Nanobody replacements against a mycobacterial SnoaL-like protein

Target, a SnoaL-like domain-containing protein from Mycobacteriaceae: MSSVADTVRRYVQLLGSGSADELTALFTHDATVEDPVGSGVRRGHDAIRELYRRIEKQDRAVELLSLHVNGAEAAFLARLTVITDGARISIDGIDVMAFDEHARITSMRAFWSPPG

Starting nanobody, numbered sequentially along the chain: QVQLQESGGGLVQAGGSLRLSCAASGNIRGILATGWYRQAPGKERELVASITYSGDTNYADSVKGRFTISRDNAKNTVYLQMNSLKPEDTAVYYCAAIRLEDPRLSRHGLILERYWGQGTQVTVSS

Backbone model:
Amino acid sequence: MSSVADTVRRYVQLLGSGSADELTALFTHDATVEDPVGSGVRRGHDAIRELYRRIEKQDRAVELLSLHVNGAEAAFLARLTVITDGARISIDGIDVMAFDEHARITSMRAFWSPPG
Amino acid sequence: QVQLQESGGGLVQAGGSLRLSCAASGNIRGILATGWYRQAPGKERELVASITYSGDTNYADSVKGRFTISRDNAKNTVYLQMNSLKPEDTAVYYCAAIRLEDPRLSRHGLILERYWGQGTQVTVSS
């Protein structure tokens, strides 16, 4: 139980300050990511790494606002803050994850409401 | 693709008030934030105030308590209410918008487009 929560906290920490390789290492080799829901499913480490390469070049912060764990599944609210030209833009999203017996992520589905 | 039109600038005496308006038109879906920047002669452009799509506001320390940013979504217009104006507030004020290139993508690694208005002069006489 605490291992699932630890993985979520590590994931959020890595979103703010980590590499795509470090983020990908939290996932099982056949894991799936749908981010956001409706955009198609990425399967396996190569596809997942490609997603997270996007964040390595951003000036960003990520904060875990709430986390709920039931068995080998978790749902959490995270706030991404991007700083550009002195302006701070915060974007909240909800992620739902499932885990294996070693608390590695087997699936992740992300939700956020873009403007407009 | 996004046009920003500023209005409301002018000459005002110290202690007075002005309200700037920034009307957005064109492809305005995906605007994450709108802000006011100012540039005085011989100085760099600086952020004055910003408001995000979720309503969060941010202010430069030099204007806190005197300026208020707000948004009217029905008119696609952002306002800067400037009270207790000082000669040091004299500058060209620019509206800027930050827009998502594609709102269907992950919130991680977003590609942002930046748009600027042409500026409006605010002059505060002592």

All structures and effects described here are unverified computational predictions, not measurements.

Against the starting baseline, Ile31Phe/Arg107Lys/Leu110Asp was predicted to make a far poorer binder. In CDR3, Lys107 kept arginine's salt bridge to target Asp95 but lost target Leu80 and Gly93. Asp110 gave up leucine's packing on target Trp112 and its backbone hydrogen bond to target Gln58, probably because a short, charged side chain covers an aromatic ring poorly. CDR1 position 31 remained peripheral.

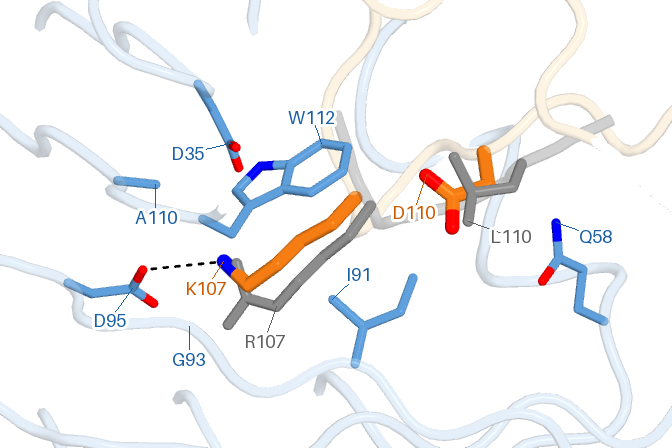
Arg107Lys and Leu110Asp near target Asp95 and Trp112, with old side chains gray, new ones orange and target residues blue. Only one of the repeated predictions is pictured each time, with dashes for its possible hydrogen bonds; the text counts only contacts that most of the models share.

In the model, Gly30Ala/Gly109Glu was a gain for binding, and it became the baseline. Gly109 in CDR3 had only skirted a target helix, whereas glutamate lay against target Leu51 and formed a salt bridge with target Arg42. Binder His108 shifted from target Ile55 to Tyr52, and binder Ile111 reached target Arg54. Ala30 in CDR1, like glycine, only grazed target Pro115.

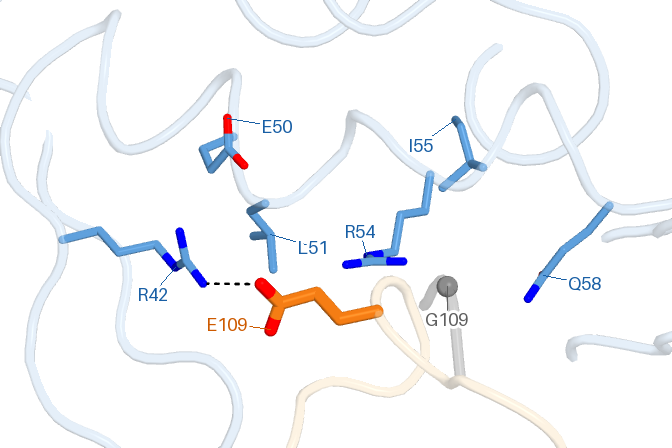
Gly109Glu near target Arg42, Leu51 and Arg54.

As far as predicted binding went, Ala30Phe was neutral, so Ala30 stayed. The ring settled against target Pro115, but extra coverage of the target's tail apparently added little.

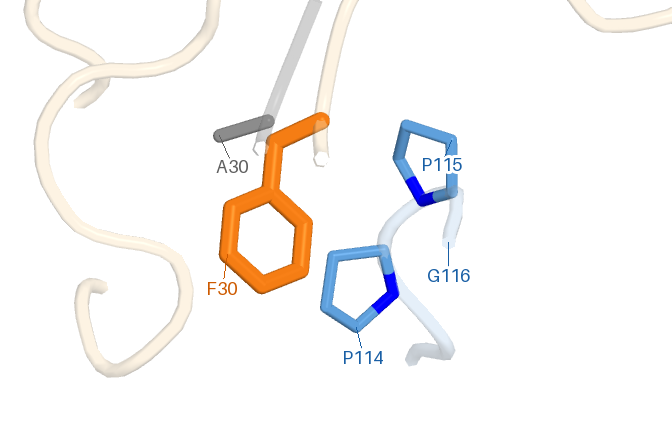
Ala30Phe beside target Pro114, Pro115 and Gly116.

Variant Thr52Glu/Tyr53Ser was predicted to preserve affinity and was not kept. In CDR2, Thr52 had rested on target Ile89. Glutamate extended along that strand, hydrogen bonding to target Ser90 and forming a salt bridge with target Arg88. Ser53 still touched target Pro115, although losing the tyrosine ring may have offset any benefit.

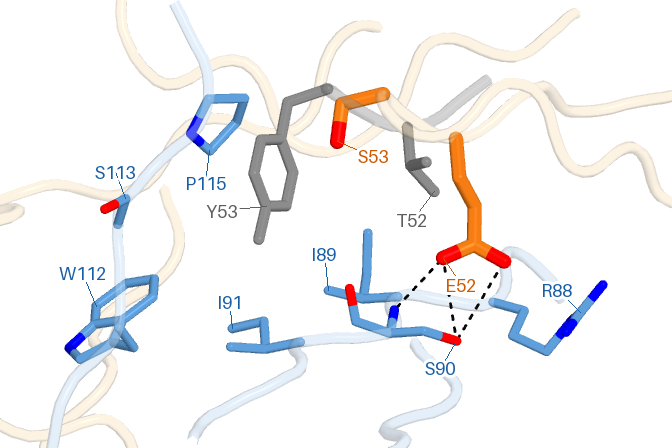
Thr52Glu and Tyr53Ser near target Arg88, Ser90 and Pro115.

Compared with the baseline, Thr52Glu/Leu112Phe/Arg114Phe gave a better predicted binder, and all three replacements were carried forward. Glu52 again hydrogen bonded to the backbone and side chain of target Ser90. In CDR3, Phe112 covered target Val82, Thr84 and Ile89, a largely nonpolar patch that leucine had hardly reached. Phe114 traded arginine's salt bridge with target Asp85 for packing against that residue and target Thr84. Fuller coverage of this hairpin plausibly helped, though no replacement was isolated.

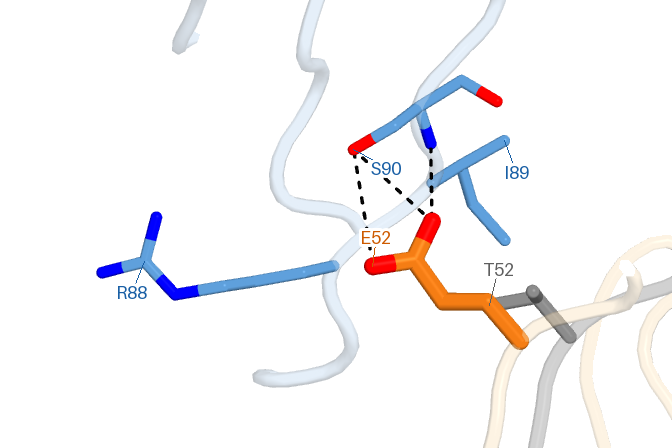
Thr52Glu alongside target Arg88, Ile89 and Ser90.

By the prediction, Ile98Trp/Phe114Arg made no real difference to binding, and the baseline stood. In CDR3, tryptophan extended isoleucine's contact with target Ile89 to Thr84 and Ala87. Arg114 regained the salt bridge to target Asp85, but both it and binder Phe112 came off target Thr84. These exchanges may have cancelled out.

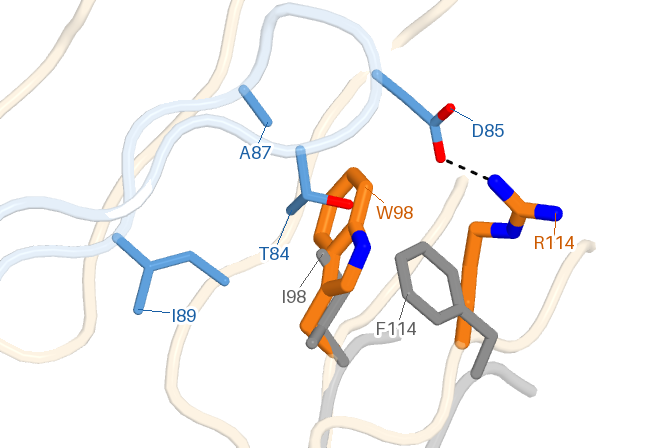
Ile98Trp and Phe114Arg near target Thr84, Asp85 and Ile89.

For modelled binding to the target, Leu100Pro was beneficial and joined the baseline. Leucine had leaned on target Trp112, while proline made no consistent contact, so the contacts did not explain the gain. Proline restricts the backbone and may have favored the bound shape of CDR3.

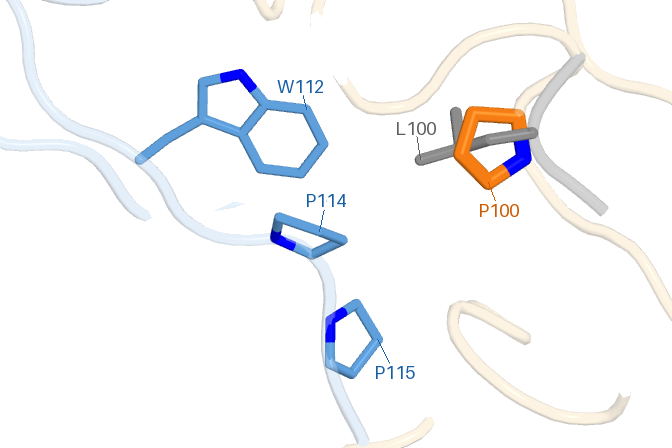
Leu100Pro near target Trp112, Pro114 and Pro115.

Variant Ile31Asp/Ser106Ala came out as lowering predicted affinity and was dropped. Ala106 in CDR3 still touched target Asp35 but lacked the hydroxyl that had hydrogen bonded to it. Binder Leu105 also lost its backbone hydrogen bond to target Trp112, suggesting a loosened loop. Position 31 remained marginal, though its new charge could have contributed.

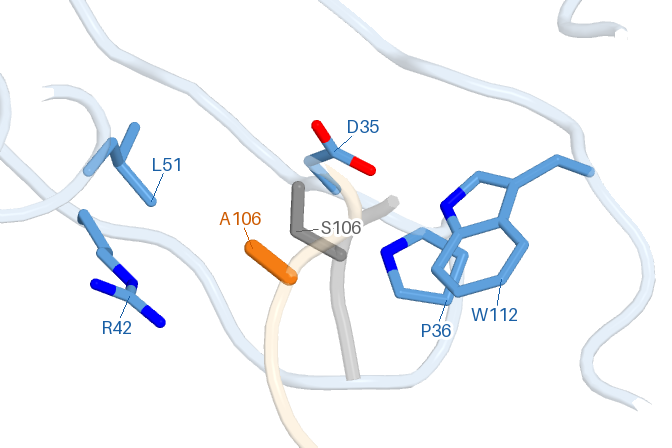
Ser106Ala near target Asp35 and Trp112.

Against the baseline, Glu52Asp/Arg104Tyr was predicted to leave binding about unchanged, and it was not adopted. The shorter Asp52 kept the hydrogen bond to the target Ser90 backbone but lost that residue's side chain and target Arg88. The backbone bond may therefore have been the more useful contact. Tyr104 in CDR3, like arginine, only brushed the target.

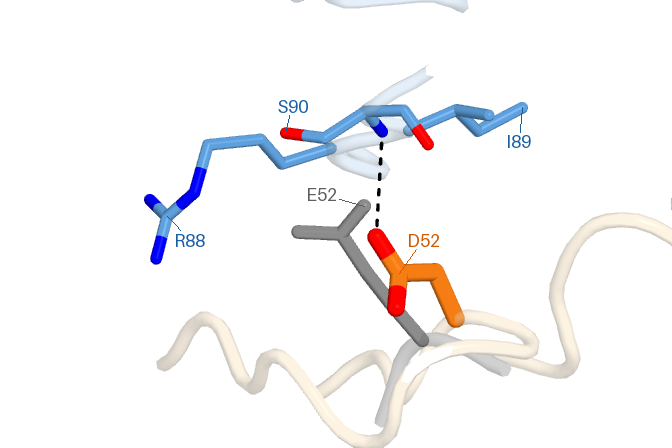
Glu52Asp alongside target Arg88 and Ser90.

In the model, Arg107Phe was a loss for binding, so arginine stayed. The ring kept target Ile91 and reached the nonpolar Leu80, Val82 and Ile89, but gave up target Gly93, Trp112 and the Asp95 salt bridge. This site seemed to need a long side chain with a positive tip, for which added hydrophobic contact was no substitute.

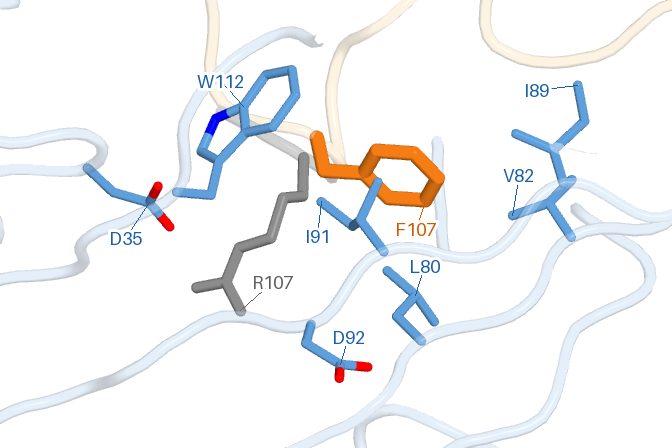
Arg107Phe among target Leu80, Val82, Ile89 and Ile91.

As far as computed binding went, Ala30Lys/Phe112Ala/Phe114Val was strongly detrimental and was discarded. Ala112 retained target Thr84 but uncovered Val82 and Ile89, while Val114 scarcely reached target Thr84 and Asp85. Lys30, like alanine in the baseline, hydrogen bonded to the target Pro115 backbone. Stripping both rings from the hairpin was the likeliest cause.

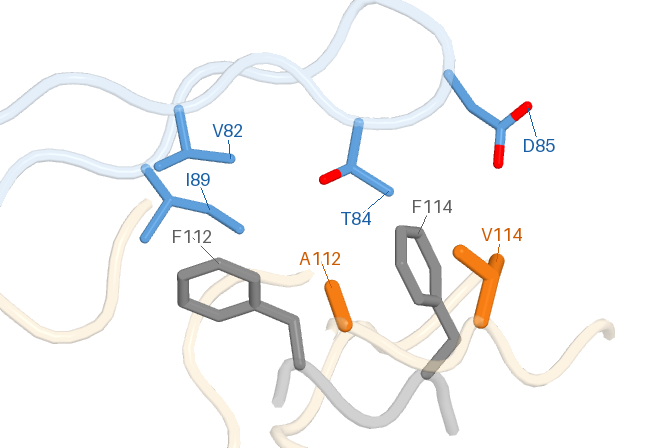
Phe112Ala and Phe114Val near target Val82, Thr84, Asp85 and Ile89.

Variant Tyr53Asn/Ile98Asn/Arg104Phe was predicted to lower affinity sharply and was set aside. Asn53 and Asn98 still met target Pro115 and Ile89, respectively, but put polar amides against nonpolar surfaces, probably a poor match. Although Phe104 reached target Pro114, binder framework residues Tyr37 and Leu47 lost their packing on target Asp85 and Gly86.

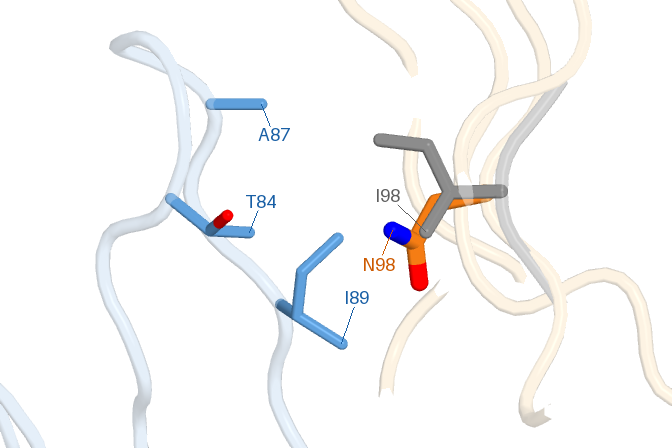
Ile98Asn near target Thr84, Ala87 and Ile89.

Relative to the baseline, Tyr53Gln/Leu110Asp/Phe112Leu made a poorer predicted binder and was not kept. Gln53 stayed on target Pro115, but Asp110 again left target Trp112, and Leu112 held only Val82 of the target patch that phenylalanine had covered. Both changes removed nonpolar contact from CDR3, which could account for the decline.

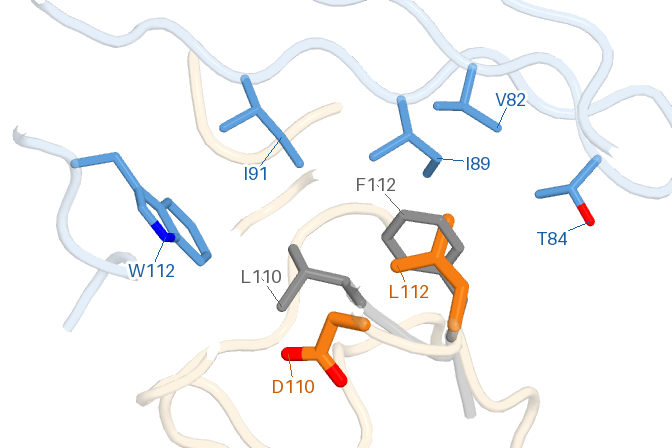
Phe112Leu and Leu110Asp near target Val82, Ile89 and Trp112.

By the prediction, Glu109Gln was inconsequential for binding, and glutamate was retained. Glutamine lost the salt bridge to target Arg42 but still lay against target Leu51. Reach and shape thus seemed to matter more here than charge.

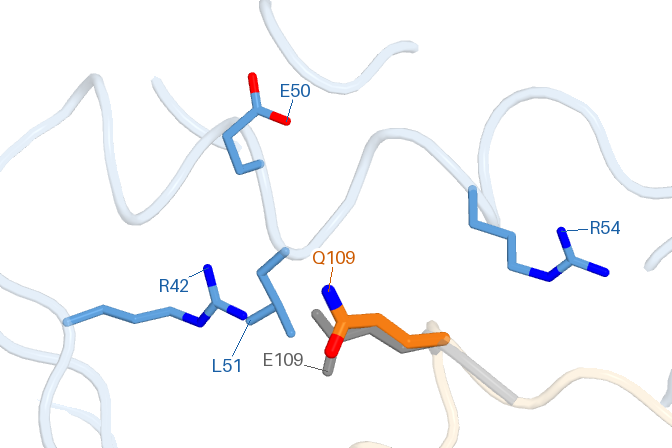
Glu109Gln near target Arg42 and Leu51.

For modelled binding, Ser106Val/Glu109Ile was highly detrimental, leaving the baseline in place. Val106 lost serine's hydrogen bond and packing with target Asp35. Ile109 moved from target Arg42 and Leu51 to Arg54, and binder His108 lost target Tyr52 and its backbone hydrogen bond with target Ile55. The branched, nonpolar side chains may have unseated this stretch of CDR3.

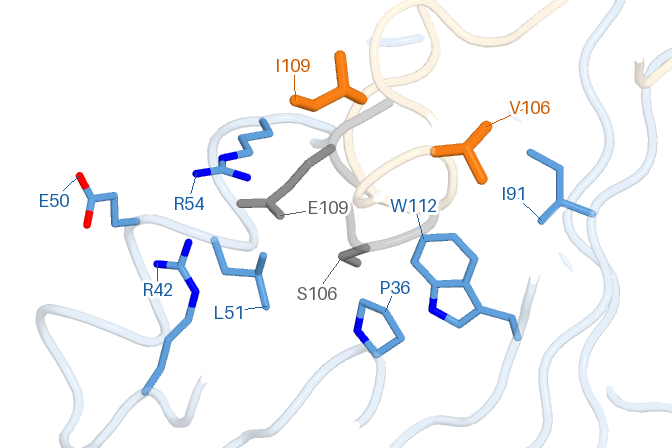
Glu109Ile and Ser106Val near target Arg42, Leu51, Arg54 and Trp112.

Variant Leu32Ala/Tyr53Leu/Ile98Tyr came out as greatly lowering predicted affinity and was dropped. In the baseline, Leu32 in CDR1 spanned target Ile89 and Pro115, with binder Ile98 on the former and Tyr53 on the latter. The variant could not be placed reliably on the target, so any explanation, such as disruption of this nonpolar cluster, remained tentative.

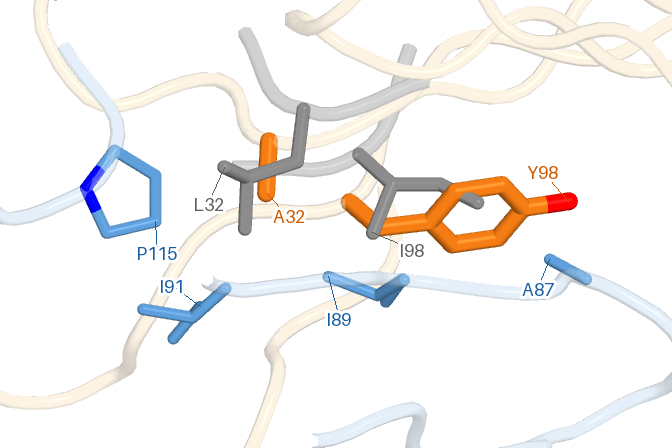
Leu32Ala and Ile98Tyr with target Ile89, Ile91 and Pro115.

Against the baseline, Leu105Thr was predicted to leave an essentially unchanged binder, so leucine stayed. This CDR3 position hydrogen bonded to target Trp112 through its backbone both before and after, which probably explained the tolerance.

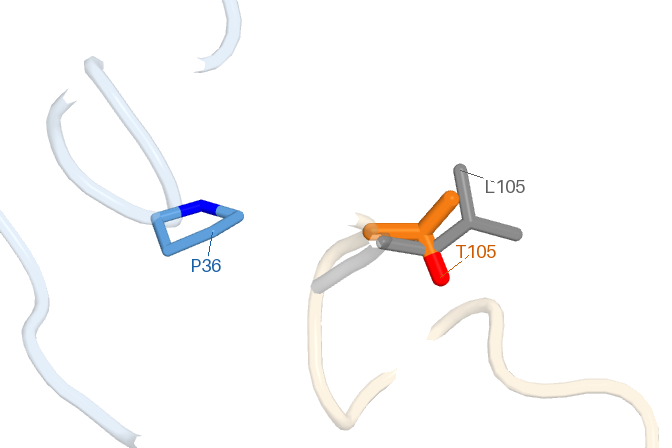
Leu105Thr near target Pro36.

In the model, Ser50Arg/Glu52Gly/Pro103Lys was a large loss for binding and was not adopted. In CDR2, Ser50 had only grazed target Arg88. Arginine hydrogen bonded to that residue's backbone but brought like charges together, while Gly52 lost all of glutamate's contacts with the strand. Lys103 in CDR3 kept proline's contact with target Pro114. Repulsion and the missing hydrogen bonds to target Ser90 were plausible causes.

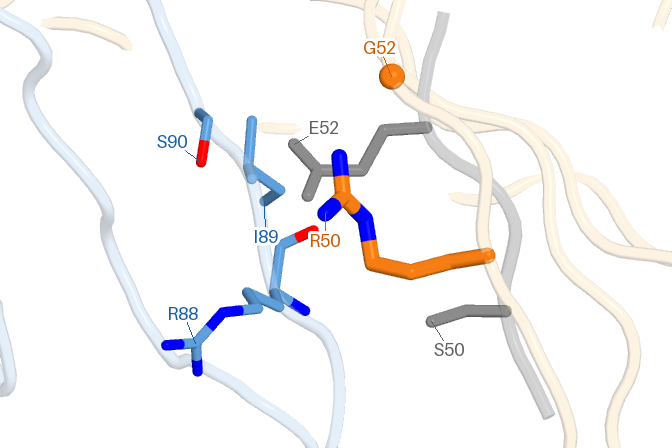
Glu52Gly and Ser50Arg alongside target Arg88 and Ser90.

The best design carried Gly30Ala/Thr52Glu/Leu100Pro/Gly109Glu/Leu112Phe/Arg114Phe and was predicted to bind far better than the start, with a confidently modelled interface.

Final sequence: QVQLQESGGGLVQAGGSLRLSCAASGNIRAILATGWYRQAPGKERELVASIEYSGDTNYADSVKGRFTISRDNAKNTVYLQMNSLKPEDTAVYYCAAIRPEDPRLSRHELIFEFYWGQGTQVTVSS

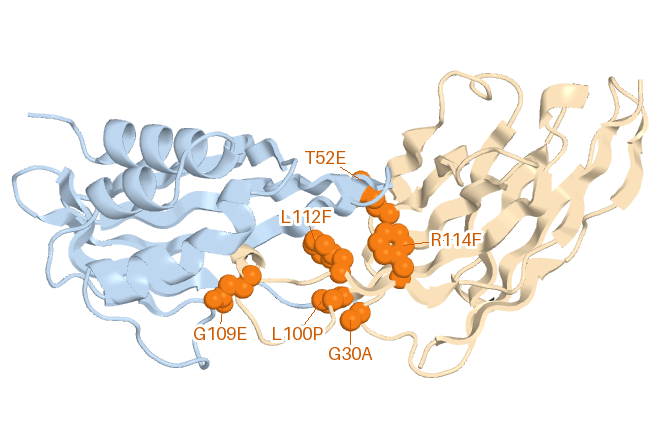
The final complex, with the target pale blue, the binder pale orange and side chains differing from the start as orange spheres.

Overall, the predictions favored an interface carried mainly by CDR3. Single replacements supported proline at binder position 100, arginine at 107 facing target Asp95, and either glutamate or glutamine at 109 against target Leu51. Combined replacements pointed, less certainly, to serine at 106 for target Asp35, leucine at 110 on target Trp112, and phenylalanine at 112 over target Val82, Thr84 and Ile89. They also favored an acidic side chain at 52 bonding to target Ser90, and nonpolar bulk at 32 and 98 around target Ile89. Binder positions 30, 105 and 114 appeared more permissive.

The predictions disfavored phenylalanine at binder position 107 and, within combined variants, losing the hydroxyl at 106, placing aspartate at 110, shrinking 32 or 112, putting a polar amide at 98, and bringing positive charge close to target Arg88.